Interviewer: The target is a MobF family relaxase from Cysteiniphilum, possibly one domain of it. What chemical problem does its binding site pose?

Designer: It asks for two things at once. One target strand, R49 to S58, offers its backbone for pairing, so a binder strand can line up beside it. Around that strand lie greasy patches: A19, L22 and L26 on one helix, F157, Y158 and I164 on others. Scattered among them are charged and polar residues such as E27, D54, E120, N163 and K168. A binder must cover the grease without leaving charges badly matched.

Interviewer: Here are the two chains.
Target sequence: EWGGALAEKAGLLGKEVKAEQLAQVLEGHLMGQSVQRGAAKGGQANSVRCAGHDIVFSAPKSVSVMALLFGDYRLMQAHQAAVKDVMTEFARLVPVMRIRDKVTGESMRVKTDQILYAMETHKVSRNLDPQVHTHALAINMAIDDEGKLRAINIDDFYDQKLNIYLGKLYQASLNKRVRQCGYKT
Starting binder, a 71-residue minibinder: GELRYRVRPEETYDEETEVRIKTQELEVIDDDGDNFRLTIRTFYVPDDDDDDDDFFFLFVLLIFLIFLFSS

Computed backbone of the complex, before any changes:
């Protein structure tokens, strides 16, 4: 399932993730444009670029057991809704574009929520234990106010301790939604 | 549930796709063992002129399989 404000602009919001579209966005292509990767291409041999950030939310064992073994689909929905809450807040707080001011030549940090992510929920671990987990793959692109695709930087996720904050948000959102289903948390 | 986290900066390299993965893991540790986990993996791919996309197609297949079949 595609999410984010850029997914809405691209007509992808809520749609199934298809391999062809995923390949295009991981290459930095969307809506007939390409993310400009700058001149770093002339750097080291075997230059690399970031394709994206896979953020994986693994539910508590109790939630996974109740959702999958006892069939309480509301707990699956609670988990998925908590992930959406976190991804909305991630988009609001974390992504930064670096934009050069055309007049002064200064590089500016510009926050954006205009990002694209793919979400997919799985029900089992590799050893077939019940484990509800969601991949939220944040694609390395955002759209600026001029409609241009740019790479994003997520250093604030680490440097501003937003990873801890967003983990707490997941826990709080999940617990609230689980309580609304009548469970004790 | 006290939130403790563990930063494990790992980097792995897949020779067939030439993908590098940097990983950080956060885990809530509960005395009863009812933990949740938040993991982030950043994917770095070769940034050549795209003369040969075979390795990139393998990377996309790996990502797609992670979405369909991974834990």
């Amino acid at each position: 399932e595609w999410g984010g404000a850029l997914a809405e602009k691209a007509g992808l919001l809520g749609k199934e993730v298809k391999a062809e579209q995923l390949a295009q966005v991981l290459e930095g292509h969307l809506m007939g444009q390409s993310v400009q990767r700058g001149a770093a291409k002339g750097g080291q041999a075997n230059s690399v670029r970031c394709a994206g950030h896979d953020i994986v939310f693994s539910a508590p064992k109790s939630v996974s057991v109740m959702a999958l073994l006892f069939g309480d689909y509301r707990l699956m929905q609670a988990h998925q809704a908590a992930v959406k809450d976190v991804m909305t807040e991630f988009a609001r707080l974390v992504p930064v574009m670096r934009i050069r001011d055309k007049v002064t030549g200064e590089s500016m940090r510009v926050k954006t929520d205009q990002i694209l992510y793919a979400m997919e929920t799985h029900k089992v671990s590799r050893n077939l234990d019940p484990q509800v987990h969601t991949h939220a793959l944040a694609i390395n692109m955002a759209i600026d106010d001029e409609g241009k695709l740019r790479a994003i930087n997520i250093d604030d996720f680490y440097d501003q301790k937003l990873n801890i904050y967003l983990g707490k948000l997941y826990q709080a959102s999940l617990n609230k939604r689980v309580r609304q289903c009548g469970y004790k948390t | 549930g006290e939130l403790r986290y563990r930063v494990r900066p790992e980097e792995t390299y897949d020779e067939e796709t030439e993908v590098r993965i940097k990983t950080q893991e956060l885990e809530v540790i509960d005395d009863d063992g009812d933990n949740f986990r938040l993991t982030i993996r950043t994917f770095y791919v070769p940034d050549d002129d795209d003369d040969d996309d075979d390795f990139f197609f393998l990377f996309v297949l790996l990502i797609f399989l992670i979405f369909l079949f991974s834990s």

Designer: Everything we discuss, poses and rankings alike, comes from computation; nothing here has been measured. In the starting model, binder strand 3 (residues 34 to 45) pairs with the target strand, and helix 1 lies over the alanine and leucine patch.

Interviewer: Trial 1 makes two substitutions, D47W in a loop and D53N at the start of the helix. What happens?

Designer: Predicted binding is about level, so the starting design stays the reference. D47 has a salt bridge with the target's R37. W47 gives that up but still packs on R37, V48 and R49, adds S47, and hydrogen-bonds to the backbone of N46. N53 removes a negative charge near the target's E27, yet the binder's D48 now sits close to E27 instead. Gains and losses probably offset each other.

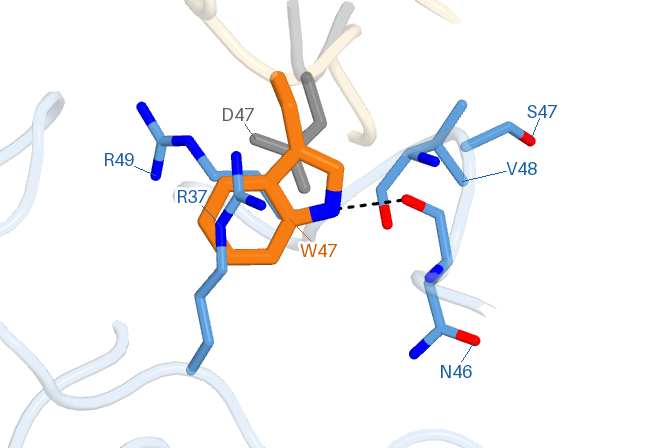
D47W in close-up, old side chain gray and new one orange, with target residues R37, N46, S47, V48 and R49 in blue. Each close-up shows one of several predicted models, with close polar atoms joined by dashes; only those that persist from model to model count as bonds in the text.

Interviewer: Trial 2 pairs V7F, on strand 1, with L68Y, near the end of the helix.

Designer: It ranks better, and both substitutions enter the reference. V7 has no steady target contact, whereas F7 packs on Q160, N163 and I164. L68 reaches the target only through its backbone, to H122; Y68 loses that bond but packs on E120. A larger aromatic at position 7 plausibly covers more of the target helix, though the pair is not separated.

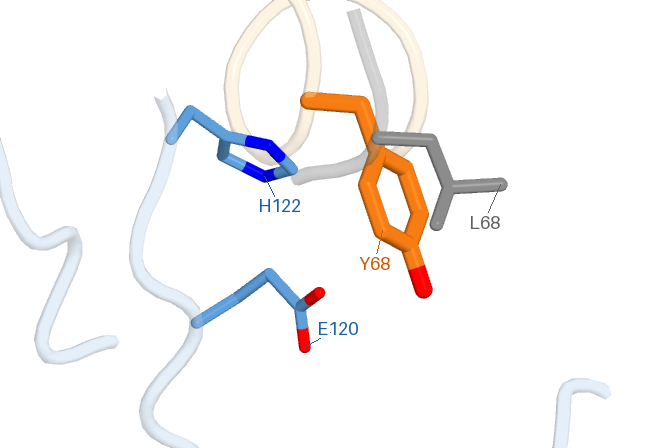
L68Y in close-up, with target residues E120 and H122.

Interviewer: In trial 3 the substitutions are Q24H on strand 2 and V45Y on strand 3.

Designer: Predicted binding is far weaker, and the reference is unchanged. H24 swaps a hydrogen bond to the backbone of Y158 for one to N163. Y45 keeps its strand pairing and its packing on R49 and A51, even adding a hydrogen bond to R49. Elsewhere, Y5 loses I164, F7 loses N163, and K22 loses its backbone bond to Y158. Those losses point the right way, but the contacts don't account for so large a drop.

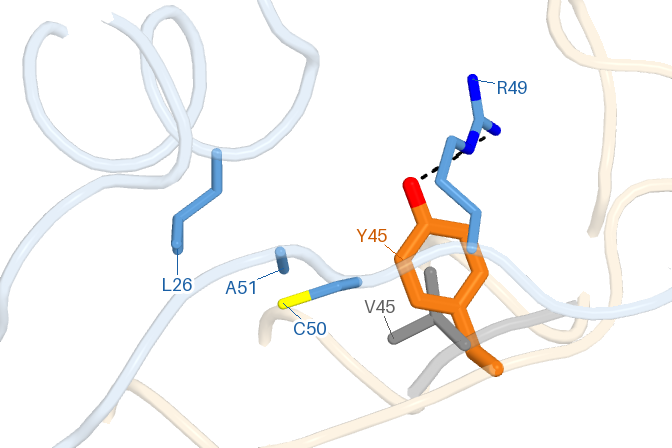
V45Y in close-up, with target residues L26, R49, C50 and A51.

Interviewer: Trial 4 changes neighbours on strand 3: N35S and F36Q.

Designer: This one ranks far worse and is dropped. In the reference, N35 only grazes A59, P60 and K61, while F36 packs on P60, G167, Y170 and Q171. With the substitutions, the model finds no pose it can trust, so there are no new contacts to read. Glutamine is polar and lacks the aromatic ring, which may suit this patch poorly, but N35S changes at the same time.

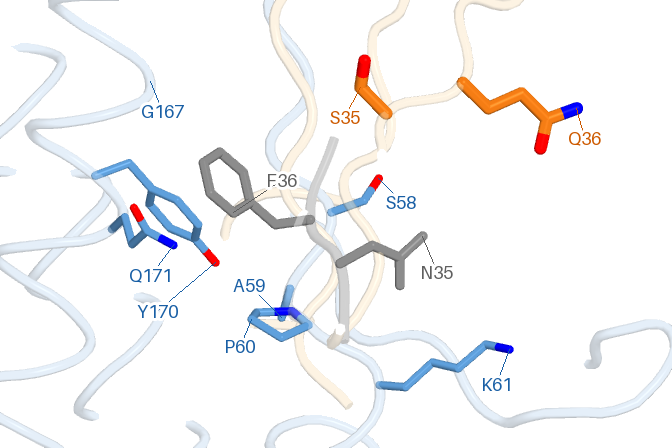
N35S and F36Q laid onto the reference's pose, with target residues S58, A59, P60, K61, G167, Y170 and Q171.

Interviewer: Trial 5 brings in charge, with Y5K on strand 1 and Y68D on the helix.

Designer: Weaker predicted binding, so neither is kept. Y5 packs on I164 and K168 and hydrogen-bonds to K168; K5 merely brushes I164. Y68 packs on E120, but D68 has only marginal contact there. Both new side chains carry the same charge as a nearby target residue, K168 or E120, a likely handicap. F7 also loses all its contacts.

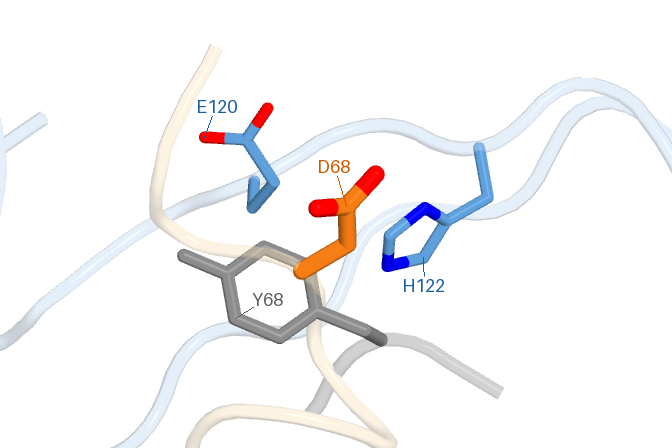
Y68D in close-up, with target residues E120 and H122.

Interviewer: Trial 6 trims two greasy side chains, with L26A on strand 2 and F56L on the helix.

Designer: The pair ranks far worse, leaving the reference as it was. The binder's L26 packs on N163, and A26 touches nothing steadily. F56 packs on the target's own L26 and on E27; L56 keeps only E27. F7 loses Q160 and I164 as well. Smaller side chains probably bury less surface, but the two effects can't be told apart.

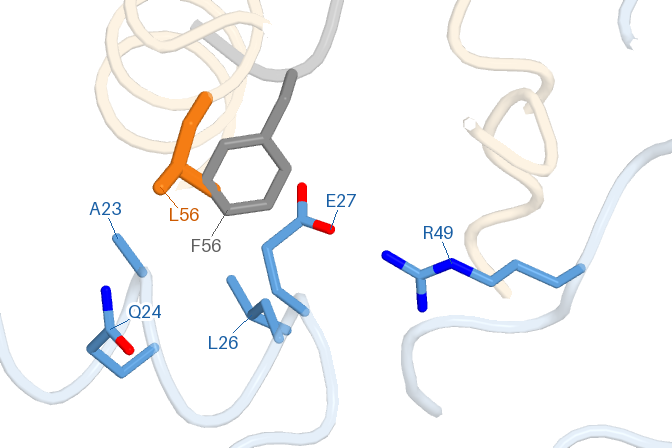
F56L in close-up, with target residues A23, Q24, L26, E27 and R49.

Interviewer: Trial 7 adds polar groups to strand 3 through L38Q and F43Y.

Designer: There is no real change in rank, and the reference stands. Q38 still packs on F57 and F157, and its side chain hydrogen-bonds to the backbone of N163 and G167. Y43 keeps its strand pairing with A51 and G52 but loses its packing on D54, and R41 loses its salt bridge with D54. The new hydrogen bonds may make up for those losses.

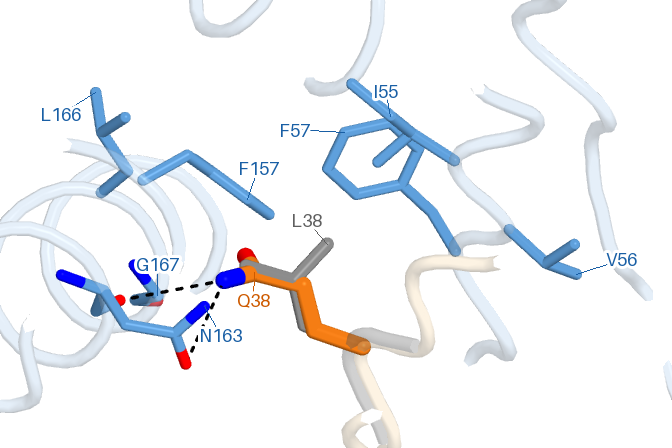
L38Q in close-up, with target residues I55, V56, F57, F157, N163, L166 and G167.

Interviewer: In trial 8, helix neighbours change: F67Y and Y68H.

Designer: It ranks worse and is set aside. F67 packs on A118, M119, E120, H135 and L137. Y67 keeps all but M119, and gains hydrogen bonds to D54 and the backbone of L137. H68 gives up E120 for a hydrogen bond to the backbone of V17. Locally that looks like a fair trade; the clearest loss is at F7, which no longer contacts Q160, N163 or I164. Why F7 lets go is not evident.

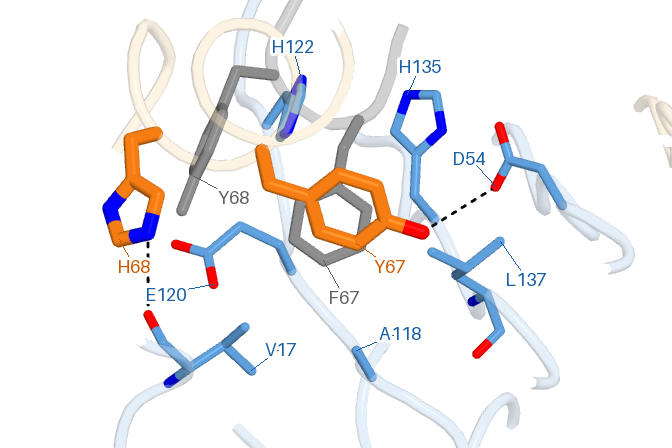
F67Y and Y68H in close-up, with target residues V17, D54, A118, E120, H122, H135 and L137.

Interviewer: Trial 9 returns to strand 3, with T39Y and F43N.

Designer: Predicted binding is far weaker; the reference carries on unchanged. T39 pairs with V56 through its backbone. F43 pairs with A51 and G52 and packs on D54. The changed binder has no dependable modelled pose. Position 43 accepts tyrosine at little cost in trial 7, so losing the aromatic ring may matter here, but T39Y could equally be to blame.

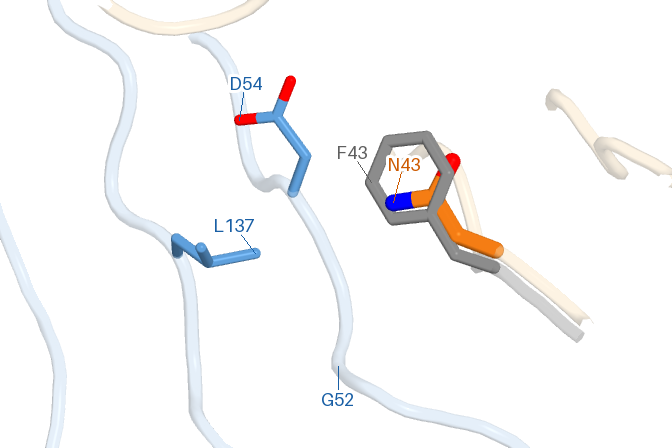
F43N in close-up, with target residues G52, D54 and L137.

Interviewer: Trial 10 puts leucine at two polar positions on strand 3: D34L and T42L.

Designer: Far worse in rank, and not adopted. D34 hydrogen-bonds to S62 and to the backbone of K61 and S62, while T42 hydrogen-bonds to H53 and Y158. A leucine side chain can form no hydrogen bonds, which probably hurts at one or both positions. Again no reliable pose emerges.

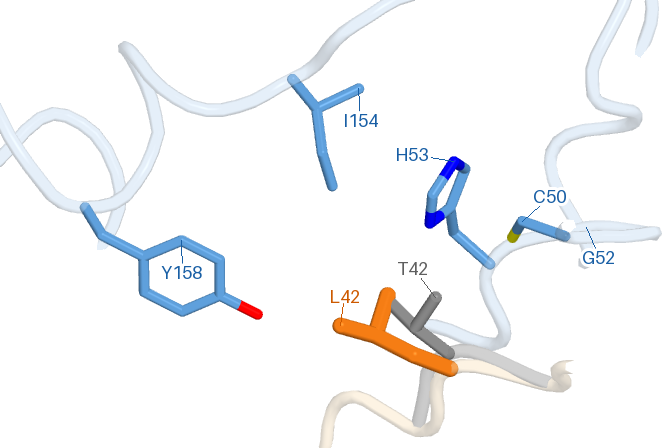
T42L in close-up, with target residues C50, G52, H53, I154 and Y158.

Interviewer: Trial 11 keeps things greasy but changes shape, with F7L and I40L.

Designer: It ranks worse, so F7 and I40 stay. L7 holds on to Q160 but loses N163 and I164. L40 keeps I55, F157 and Y158 and even adds I154. The visible loss is therefore at position 7, where leucine is smaller than phenylalanine and has no ring.

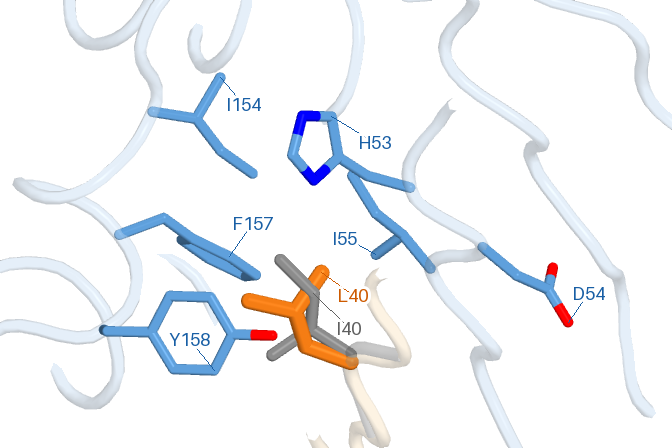
I40L in close-up, with target residues H53, D54, I55, I154, F157 and Y158.

Interviewer: Trial 12 tests F36N, along with S70D in the tail.

Designer: Weaker predicted binding, and no update to the reference. N36 still packs on P60 and Y170 but loses G167 and Q171, as might be expected of a smaller, polar side chain. D70, like S70, makes only glancing contact with the nearby histidines, so its share is unclear.

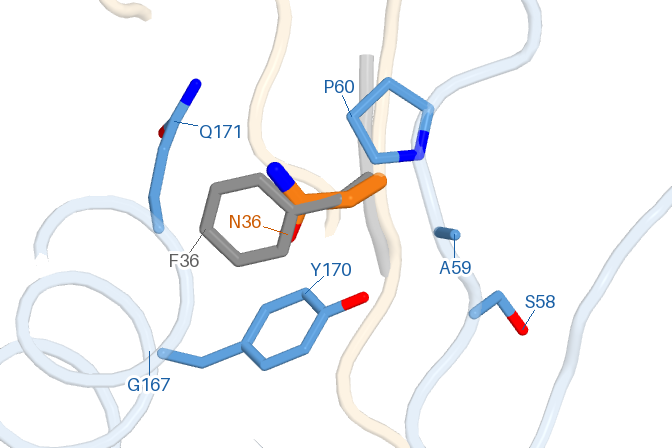
F36N in close-up, with target residues S58, A59, P60, G167, Y170 and Q171.

Interviewer: Trial 13 combines R41T on strand 3 with F67L on the helix.

Designer: This pair ranks worse and goes no further. T41 keeps the backbone pairing with D54 but not the salt bridge. L67 keeps L137 and its backbone bond to H122, but loses A118, M119, E120 and H135. That salt bridge also disappears in trial 7 without much cost, so the smaller side chain at 67 may weigh more, though this is not isolated.

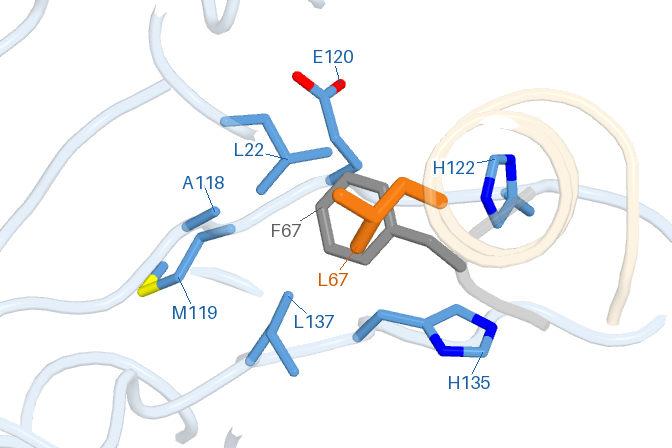
F67L in close-up, with target residues L22, A118, M119, E120, H122, H135 and L137.

Interviewer: Trial 14 makes both substitutions on strand 2: K22N and L26V.

Designer: Predicted binding drops, and the reference remains. K22 bonds through its backbone to Y158 and packs on it; N22 has no steady contact. V26 still packs on N163, as L26 does. F7 again loses its three contacts, while Y5 picks up N163 and L3 picks up K168. The lost hold on Y158 is one plausible cause.

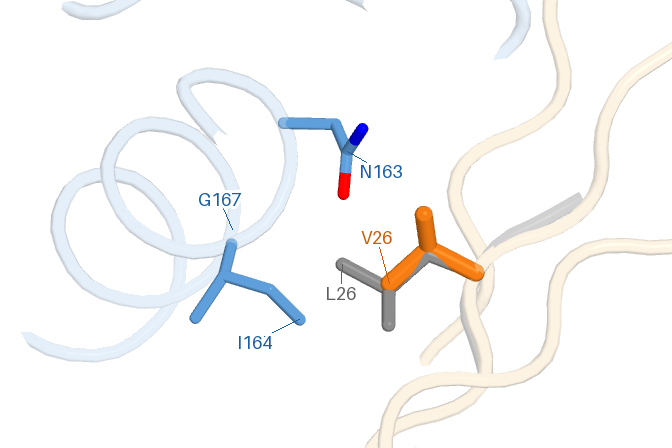
L26V in close-up, with target residues N163, I164 and G167.

Interviewer: Trial 15 makes two small changes, N35S and S70G.

Designer: It ranks better, and both join the reference. Neither position gains much itself: S35 grazes the same three residues as N35, and G70 only skims H122 and H135. The notable shift is at Y68, which leaves E120, packs on L22 and hydrogen-bonds to the backbone of A19. D34 and V60 each lose a contact, so the contacts don't fully explain the gain.

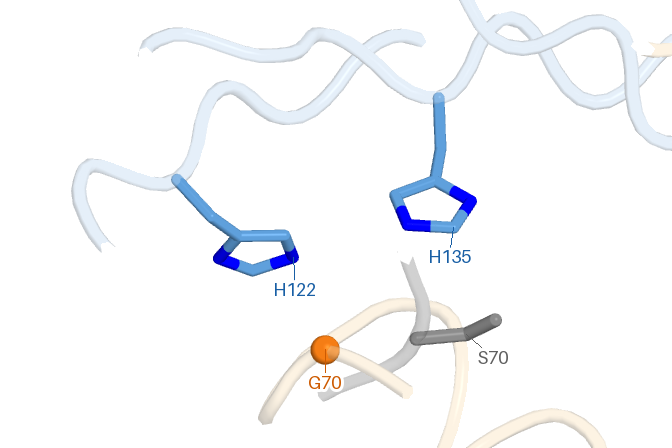
S70G in close-up, with target residues H122 and H135.

Interviewer: Trial 16 has F36Q again, now with F69N on the helix.

Designer: Far weaker predicted binding, so the reference keeps both phenylalanines. F69 has only slight contact with H122, while F36 has its full set of four partners. The model offers no trustworthy pose. F36Q is the likelier culprit, as trial 4 also contains it.

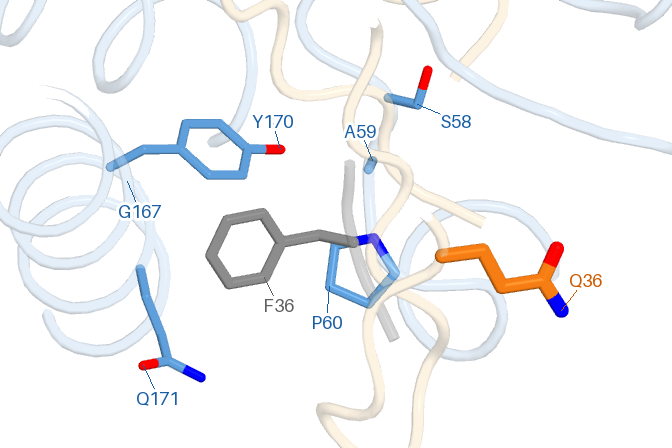
F36Q laid onto the reference's pose, with target residues S58, A59, P60, G167, Y170 and Q171.

Interviewer: And trial 17 joins F36Q to D48P, in the loop after strand 3?

Designer: It ranks far worse too, and is rejected. D48 hydrogen-bonds to the backbone of S47, which a proline side chain cannot do, so D48P may add harm of its own. Once more there is no dependable pose.

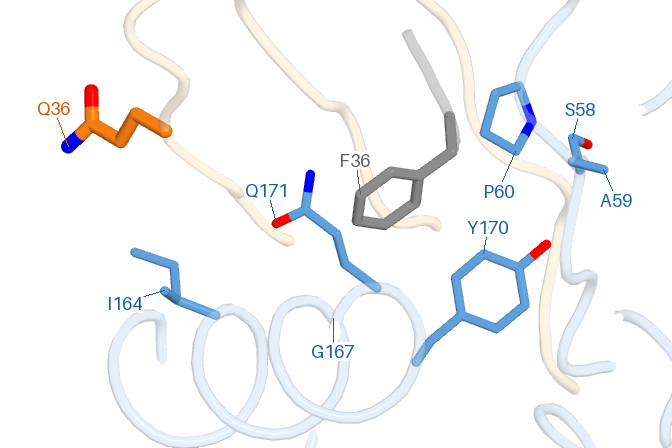
F36Q laid onto the reference's pose, with target residues S58, A59, P60, I164, G167, Y170 and Q171.

Interviewer: So which design ends up best?

Designer: The reference from trial 15, carrying V7F, N35S, L68Y and S70G. It ranks far better than the start.
Final binder: GELRYRFRPEETYDEETEVRIKTQELEVIDDDGDSFRLTIRTFYVPDDDDDDDDFFFLFVLLIFLIFYFGS

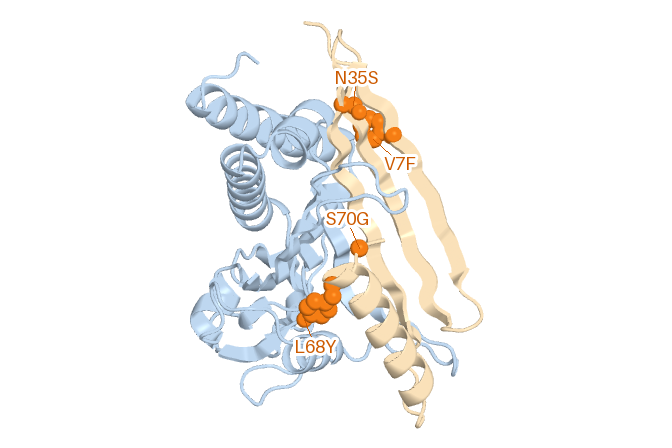
The whole final complex, target pale blue and binder pale orange, with the side chains that differ from the start shown as orange spheres.

Interviewer: What does this target want from a binder?

Designer: The predictions favor an edge strand that pairs with R49 to S58, carrying the right side chains. The firmest lesson is at position 36: phenylalanine suits the patch of P60, G167, Y170 and Q171. Glutamine ranks far worse with three different partners, one of them N35S, which later sits in a pair that ranks better. Asparagine also ranks worse.

Other lessons are more tentative, because substitutions came in pairs. Position 7 seems to want a large aromatic against Q160, N163 and I164. Phenylalanine looks best at 67, and tyrosine at 68, where aspartate and histidine both sit in weaker pairs. Polar side chains at 34 and 42 appear worth keeping for their hydrogen bonds, and so do the greasy ones at 26 and 56. Positions 38 and 47 look more forgiving, since L38Q and D47W each appear in a pair that roughly holds level.

What to avoid, then, is a polar replacement at 36, and probably lysine near K168, aspartate near E120, and shrinking the side chains that cover the greasy patches. Whether any of these designs truly binds remains unknown.